Reshaping a minibinder against a Streptomyces carboxymuconolactone decarboxylase family protein

The surface this binder covers is a stretch of helices and loops, with a hydrophobic patch set among charged side chains. It belongs to a carboxymuconolactone decarboxylase family protein from Streptomyces, and the binder is a helical miniprotein of 82 residues. All structures and binding effects here are computed, and none is measured.

Target sequence: MPIISELKRSEVTDPKTLVRFKEMFGDREPTVEPGTVNGTRGNLWTVTAHSPAAMEILEASIAIMLKGDVMSRIYKELAIVRTNWNIGSQFTFSQHIKVARDVGVTAEQADAIHCWQTSELFDPIERLVLAYADDMSAHNGRVPDERMRAMRDNFTDEQIVELTYCISLWILHSVNCRALRLEWDDRDDPIVEIPLPEGYAWTPGN

Starting binder: NEKKILKKIAKKIRKALRRGEYDDDAKEYFIRAFKRLIKKLKKKLGKSSNKEDKYTLDDAKRFLEIAKNSDDKYDIYIIFYF

Structure prediction before any mutation:
């Protein structure tokens, strides 16, 4: 359950947000009934709707995927999944594991994201992308000069900006989803997080 | 049954969008798929009323309109991609 109240349709005053609610949920009251194309209540939308400005930013962020077409969809999704793992956002991780598989990241690669440094499943360019995602998401954008040189050796300026903004947007989305305790939207096709290593499983009373 | 068909259509749209494969031919295919489902549901609801079937019909009509107006890909991405 999200820690911030979900807005009822009657509580939404922004006209653009009302149009989005109609499109997303139809005539359903989203605080009570599932209404998204995934069969969820869509609490990402009903919580974010408290701020019309945040709604605009959330919607505009899709441009990096819709209009951004110079960086490989595979590299974008590898970076996104690693970013989501680093932040620990279940919502964005679950969503983007499915997207990654759809664009060609293998199931074996997806399972190895948490330990990519020791995996043999990633080629040198994929490893560069994963390392860059770590610089961005785990080290707050403190990209070493040597990493940036490697990026410039392998990608154009346009590709680097596109990937950098893509990672930054998923830092934003993941931090927000985690802070606001947003739930997974896709109840009919769930992806659980990668299991904890043996010996790390937490149970109540331990 | 018809709710499962609707979800299957939505899943196919989502995959096409994610892969960059949502073109004019795909758009027309999905429009036709929604139209067929709507016809089936209208016939079913003409015989008896079911709350789930009414919601499925309303969803199919709504998704049809989104697909028909998807020249601005933002709306279809927002609704189906995530």

Each round makes one or two swaps in the best design so far and is compared with it. Swaps are always in the binder, and they carry forward only where noted.

Problem: Does Arg18Asn/Ile79Val clear the bar set by the starting design?

Solution: It is predicted to roughly match it, so the start stays. In helix 1, Asn18 trades arginine's salt bridge to the target's Asp102 for a hydrogen bond, keeping its contacts with target Arg73 and Val99. In helix 4, the shorter Val79 still touches target Glu23 but no longer Met24. Neither lost contact seems essential.

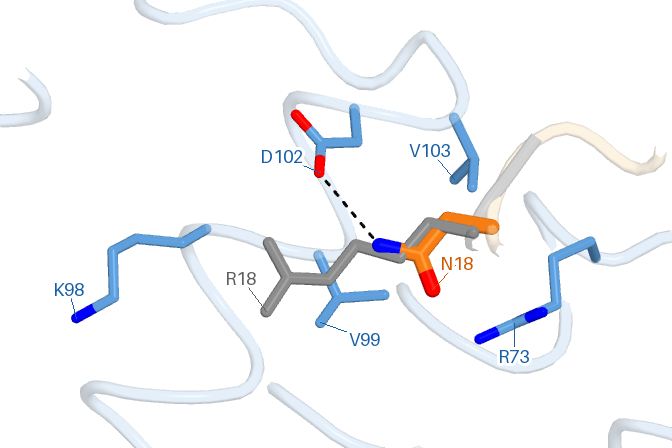
Arg18Asn near target Arg73, Val99 and Asp102, with the old side chain gray, the new one orange and the target's residues blue. Here and below, any dashes link polar atoms that lie close in one sampled model; a bond that most other predictions lack is treated as absent in the text.

Problem: What does Asp59Leu/Ile78Leu do to the interaction?

Solution: It loosens the predicted interaction greatly, leaving no reliable bound structure. Asp59 in helix 3 had a salt bridge to the target's Arg28, which leucine cannot make. Ile78 in helix 4 rested against target Arg20, Trp45 and Glu59. Either swap could be responsible.

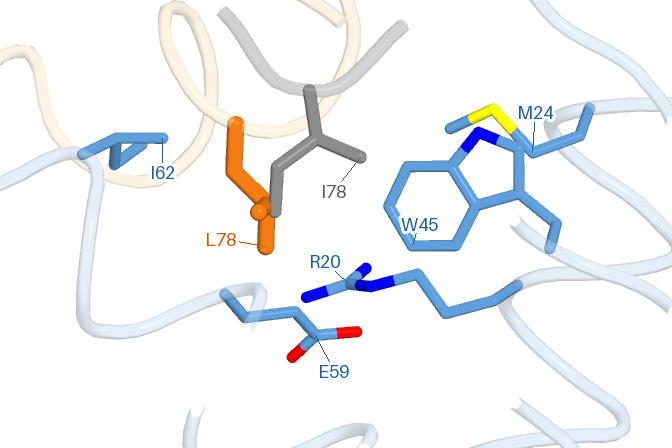
Ile78Leu with target Arg20, Trp45 and Glu59.

Problem: How does binding shift, if at all, with Arg19Val/Arg62Phe?

Solution: Predicted binding shifts far downward. Val19 in helix 1 touches the target's Val103 but loses arginine's hydrogen bond to the Asp102 backbone. Phe62 in helix 3 lies against target Lys22 and Glu23, without the old hydrogen bond to the Glu23 backbone. This round cannot separate the two effects.

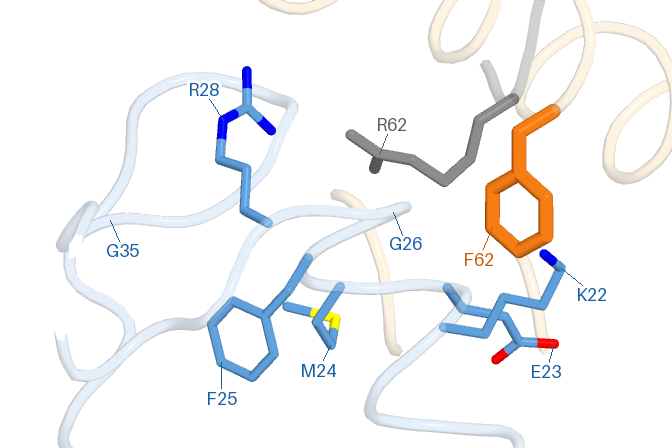
Arg62Phe with target Lys22, Glu23, Gly26 and Arg28.

Problem: Briefly, Arg19Tyr and binding?

Solution: The swap impairs predicted binding. Tyrosine hydrogen bonds to the backbone of target Asp102 and Val103, but both it and the binder's Arg18 stop packing against Asp102. A long, positive side chain may suit this acidic spot better than a ring.

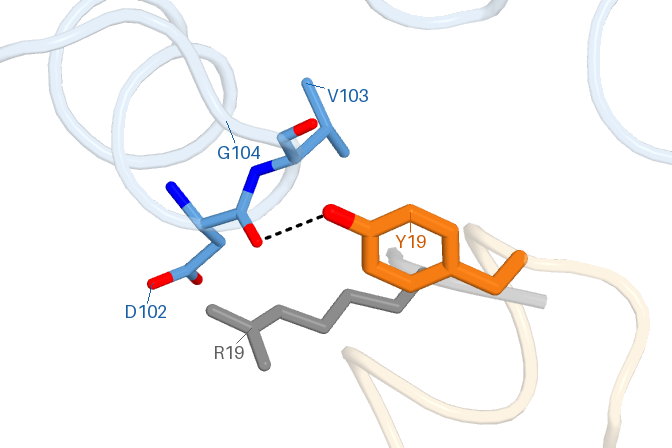
Arg19Tyr with target Asp102 and Val103.

Problem: Does Tyr55Arg measure up to the best design so far?

Solution: Yes, it is predicted to surpass it, and the swap carries forward. Tyr55 in helix 3 lay against the target's Arg28 and Glu33 and hydrogen bonded to the latter. Arginine makes a salt bridge with Glu33 instead, which probably outweighs its like charge next to Arg28.

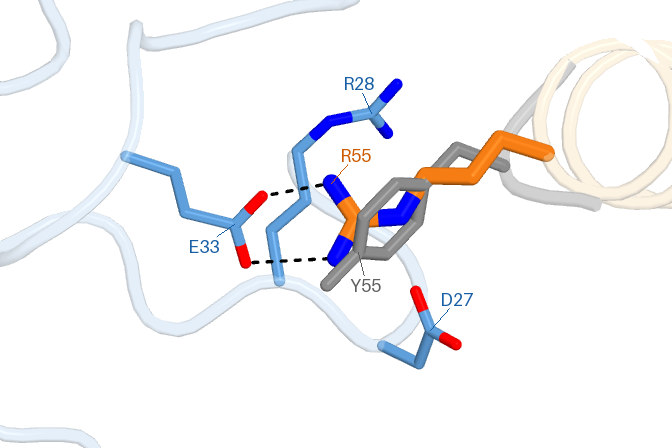
Tyr55Arg with target Asp27, Arg28 and Glu33.

Problem: What happens to the interaction with Asp75Ile/Tyr77Phe?

Solution: Nothing notable is predicted, and neither helix 4 swap is kept. Ile75 replaces a salt bridge to the target's Arg20 with packing against Arg20 and Glu23, while the binder's Asp72 picks up the bridge. Phe77 keeps tyrosine's contacts with target Ile62 and Leu66 and adds Met65, so the hydroxyl looks dispensable.

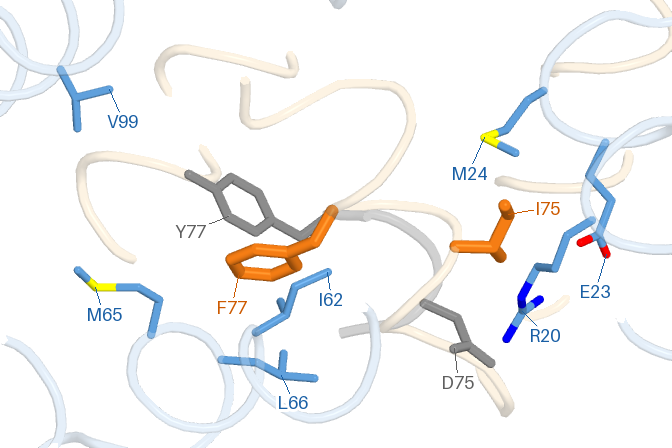
Asp75Ile/Tyr77Phe with target Arg20, Glu23, Ile62, Met65 and Leu66.

Problem: Does Ile79Lys move binding either way?

Solution: Predicted binding moves downward. Lysine adds a salt bridge to the target's Glu23, which isoleucine only leaned on, but brings positive charge near Arg20. The binder's Ile78 also loses contact with target Arg20 and Trp45. The new bridge apparently cannot pay for the repulsion and lost packing.

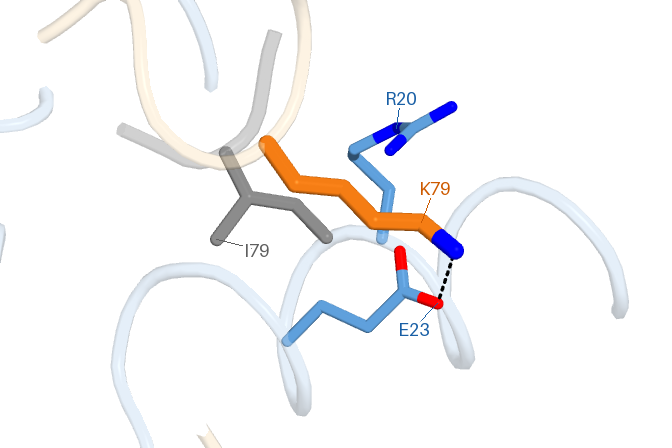
Ile79Lys with target Arg20 and Glu23.

Problem: In short, what is the effect of Arg62Phe alone?

Solution: It impairs predicted binding severely. The ring touches the target's Lys22, Glu23 and Val37, but arginine's contact with Gly26 and hydrogen bond to the Glu23 backbone vanish, and the binder's Ile66 comes off Glu23. A rigid aromatic group probably fits this polar edge poorly, which could account for the earlier Arg19Val/Arg62Phe result too.

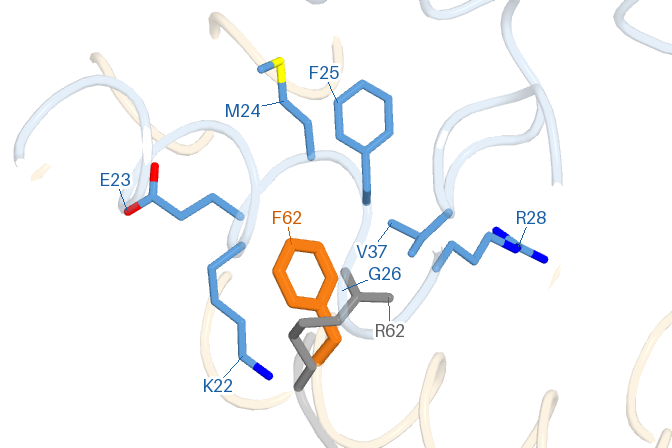
Arg62Phe with target Lys22, Glu23, Arg28 and Val37.

Problem: Is Lys15Tyr/Ile79Asn at least as good as the best design so far?

Solution: No, it falls short in the prediction. Tyr15 in helix 1 touches the target's Asp102 as lysine did, and Asn79 adds a hydrogen bond to target Glu23. The contacts hardly explain the drop, though removing a positive charge near Asp102 or making position 79 polar could contribute.

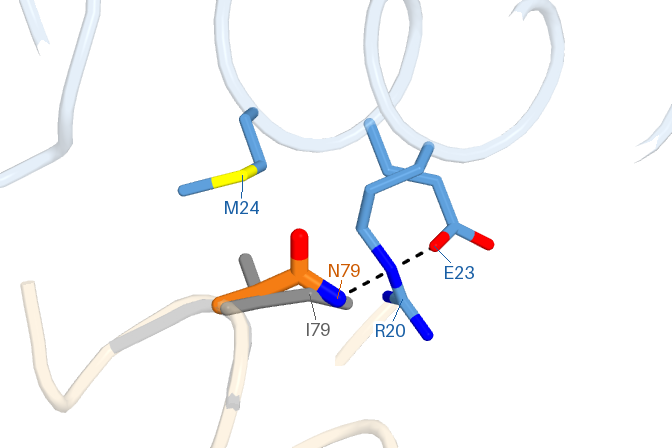
Ile79Asn with target Arg20, Glu23 and Met24.

Problem: What does Asp59Ala do to the interaction?

Solution: It loosens the modelled interaction greatly. The salt bridge to the target's Arg28 goes, alanine finds no lasting contact, and the binder's Arg55 stops packing against Arg28. The aspartate probably anchors that arginine and offsets the positive charges around it. Its loss could also explain the Asp59Leu/Ile78Leu result.

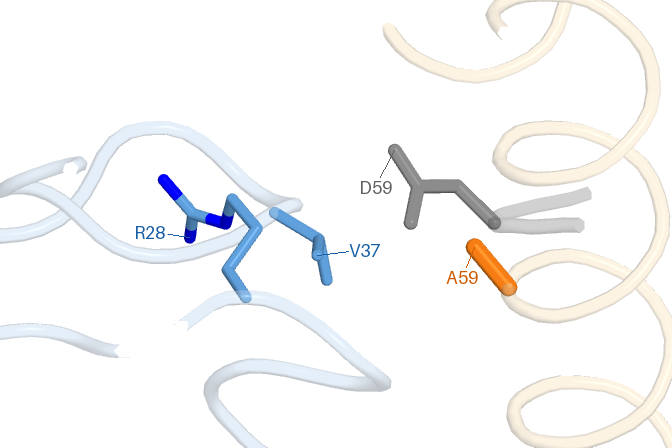
Asp59Ala with target Arg28 and Val37.

Problem: Which way, if any, does binding shift with Ile66His/Lys73Gln?

Solution: It is predicted to shift downward. His66 in helix 3 rests on the target's Glu23 as isoleucine did, and Gln73, in a loop, only grazes target Leu66, like the lysine before it. The binder's Tyr74 and Tyr81 lose contact with target Lys67 and Gln95 respectively, but the swapped residues' own contacts offer no explanation.

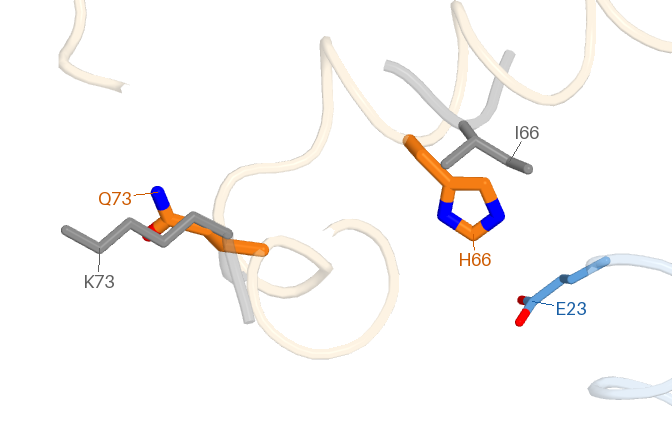
Ile66His/Lys73Gln with target Glu23.

Problem: Briefly, Ile79Val/Phe80Glu and binding?

Solution: The pair impairs predicted binding badly, and the binder shifts on the target. Val79 leaves target Glu23 and only brushes Leu66. Phe80 in helix 4 lightly touched target Asn38, while Glu80 just reaches Ile62. Since Val79 was tolerated earlier, suspicion falls on replacing a hydrophobic ring with a charge, though that swap is not tested alone.

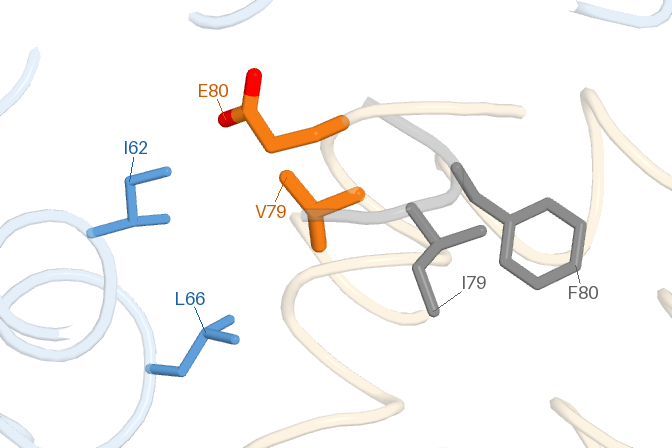
Ile79Val/Phe80Glu with target Ile62 and Leu66, the old binder laid onto the new pose.

Problem: Does Arg19Lys/Ile78Leu clear the bar?

Solution: No, it is predicted to fall short. Lys19 keeps the charge but loses the hydrogen bond to the target's Asp102 backbone and makes only glancing contact. Leu78 retains isoleucine's contacts with target Arg20, Trp45, Glu59 and Ile62. That hints at position 19 as the cause, although leucine's different shape may also matter.

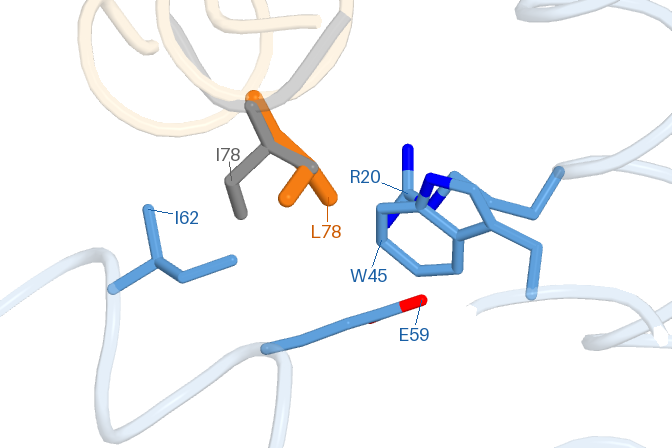
Ile78Leu with target Arg20, Trp45, Glu59 and Ile62.

Problem: What does Tyr77Gln do to the interaction?

Solution: It loosens the predicted interaction. Tyrosine covered the target's Ile62 and Leu66, whereas glutamine reaches only Leu66. With phenylalanine tolerated here earlier, this hydrophobic patch seems to favor a broad ring over a polar amide.

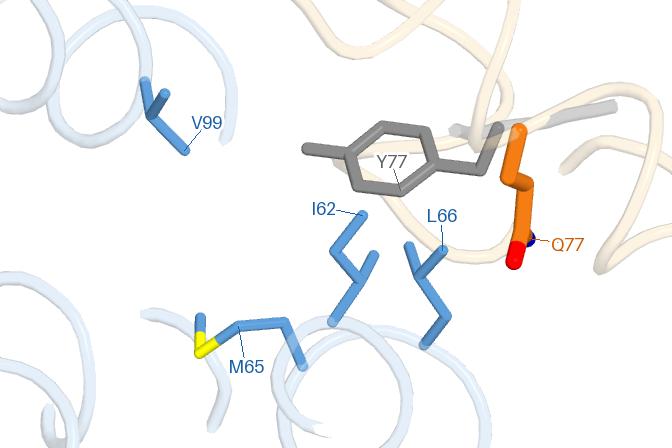
Tyr77Gln with target Ile62, Met65 and Leu66.

Problem: How does binding shift, if at all, with Arg19Trp/Ile79Glu?

Solution: Predicted binding drops steeply, and the binder settles in a different position. Trp19 keeps the hydrogen bond to the target's Asp102 backbone but packs against Val103 instead. Glu79 leaves target Glu23 and only skims Arg41. Repulsion between the glutamates is plausible, but a ring at 19 has also cost something before.

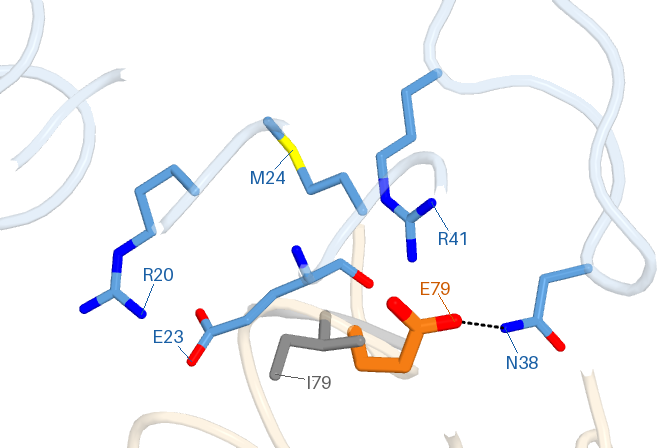
Ile79Glu with target Arg20, Glu23, Asn38 and Arg41.

Problem: Leu6Trp/Arg18Gln and binding?

Solution: They impair predicted binding. Trp6 in helix 1 touches the target's Val37 as leucine did. Gln18 keeps its contacts with target Arg73 and Val99 but loses Asp102, to which the tolerated Asn18 still hydrogen bonded. That loss or tryptophan's bulk may be responsible.

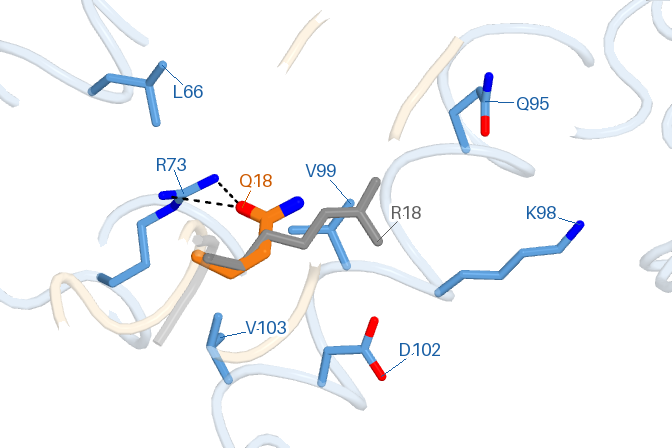
Arg18Gln with target Arg73, Val99 and Asp102.

Problem: Does Ala10Val/Arg62Thr measure up to the best design so far?

Solution: Yes, it is predicted to surpass it, and both swaps carry forward. In helix 1, Val10 packs against the target's Asn38, which alanine scarcely reached. Thr62 still touches target Glu23, giving up the backbone hydrogen bond but removing a positive charge near Arg28. Either swap may supply the gain, and phenylalanine's trouble at 62 now looks more like shape than a missing hydrogen bond.

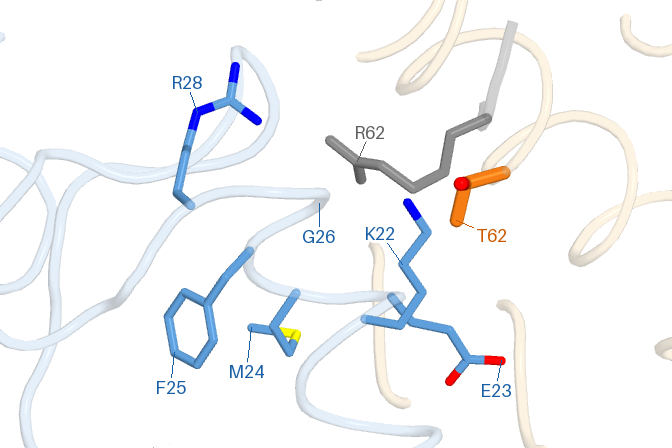
Arg62Thr with target Lys22, Glu23, Gly26 and Arg28.

Problem: What do Ile5Val/Lys11Arg do to the interaction?

Solution: They loosen the predicted interaction. Neither helix 1 position had a lasting contact with the target. Val5 still has none, and Arg11 just brushes target Asp188. The binder's Thr62 loses contact with target Glu23, but the cause is unclear.

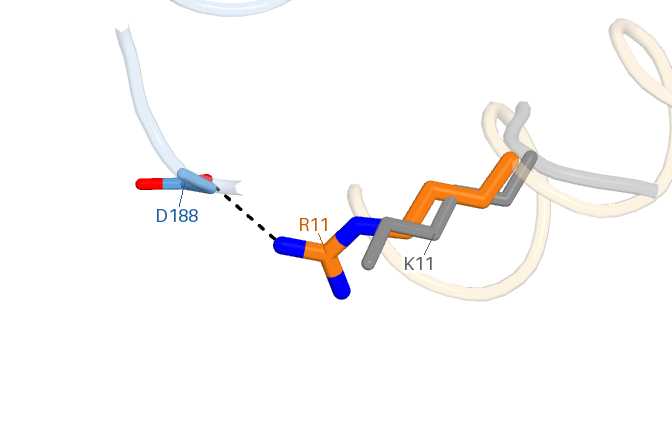
Lys11Arg with target Asp188.

The best design overall is Ala10Val/Tyr55Arg/Arg62Thr, predicted to bind far better than the start, with a confidently modelled interface.

Final binder: NEKKILKKIVKKIRKALRRGEYDDDAKEYFIRAFKRLIKKLKKKLGKSSNKEDKRTLDDAKTFLEIAKNSDDKYDIYIIFYF

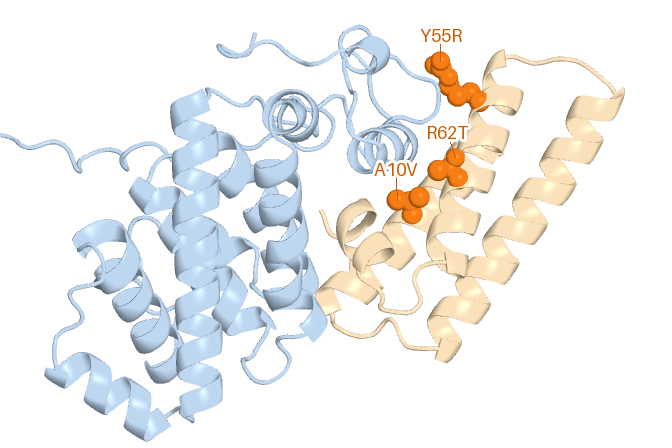
The whole final complex, with the target pale blue, the binder pale orange and the side chains that differ from the start as orange spheres.

For this target, the predictions favor matched charges around a hydrophobic center. In helix 3, they favor aspartate at 59 to pair with the target's Arg28, and arginine at 55 to reach target Asp27 and Glu33. In helix 1, they favor arginine at 19 and a side chain at 18 that can bond to target Asp102. Valine at 10, against target Asn38, and a compact threonine at 62, against target Glu23, are favored as a pair.

In and just after helix 4, the modelled interface rests on the binder's Tyr74, Tyr77, Ile78, Tyr81 and Phe82, which together cover the target's Trp45, Ile62, Met65, Leu66 and Trp170, though 74, 81 and 82 were never varied. The predictions favor an aromatic ring at 77 and a branched hydrophobic residue at 79. They argue against removing the acid at 59, placing phenylalanine at 62 or adding charge at 79, and less certainly at 80. A new salt bridge or hydrogen bond is no guarantee of better predicted binding when it disturbs the packing nearby.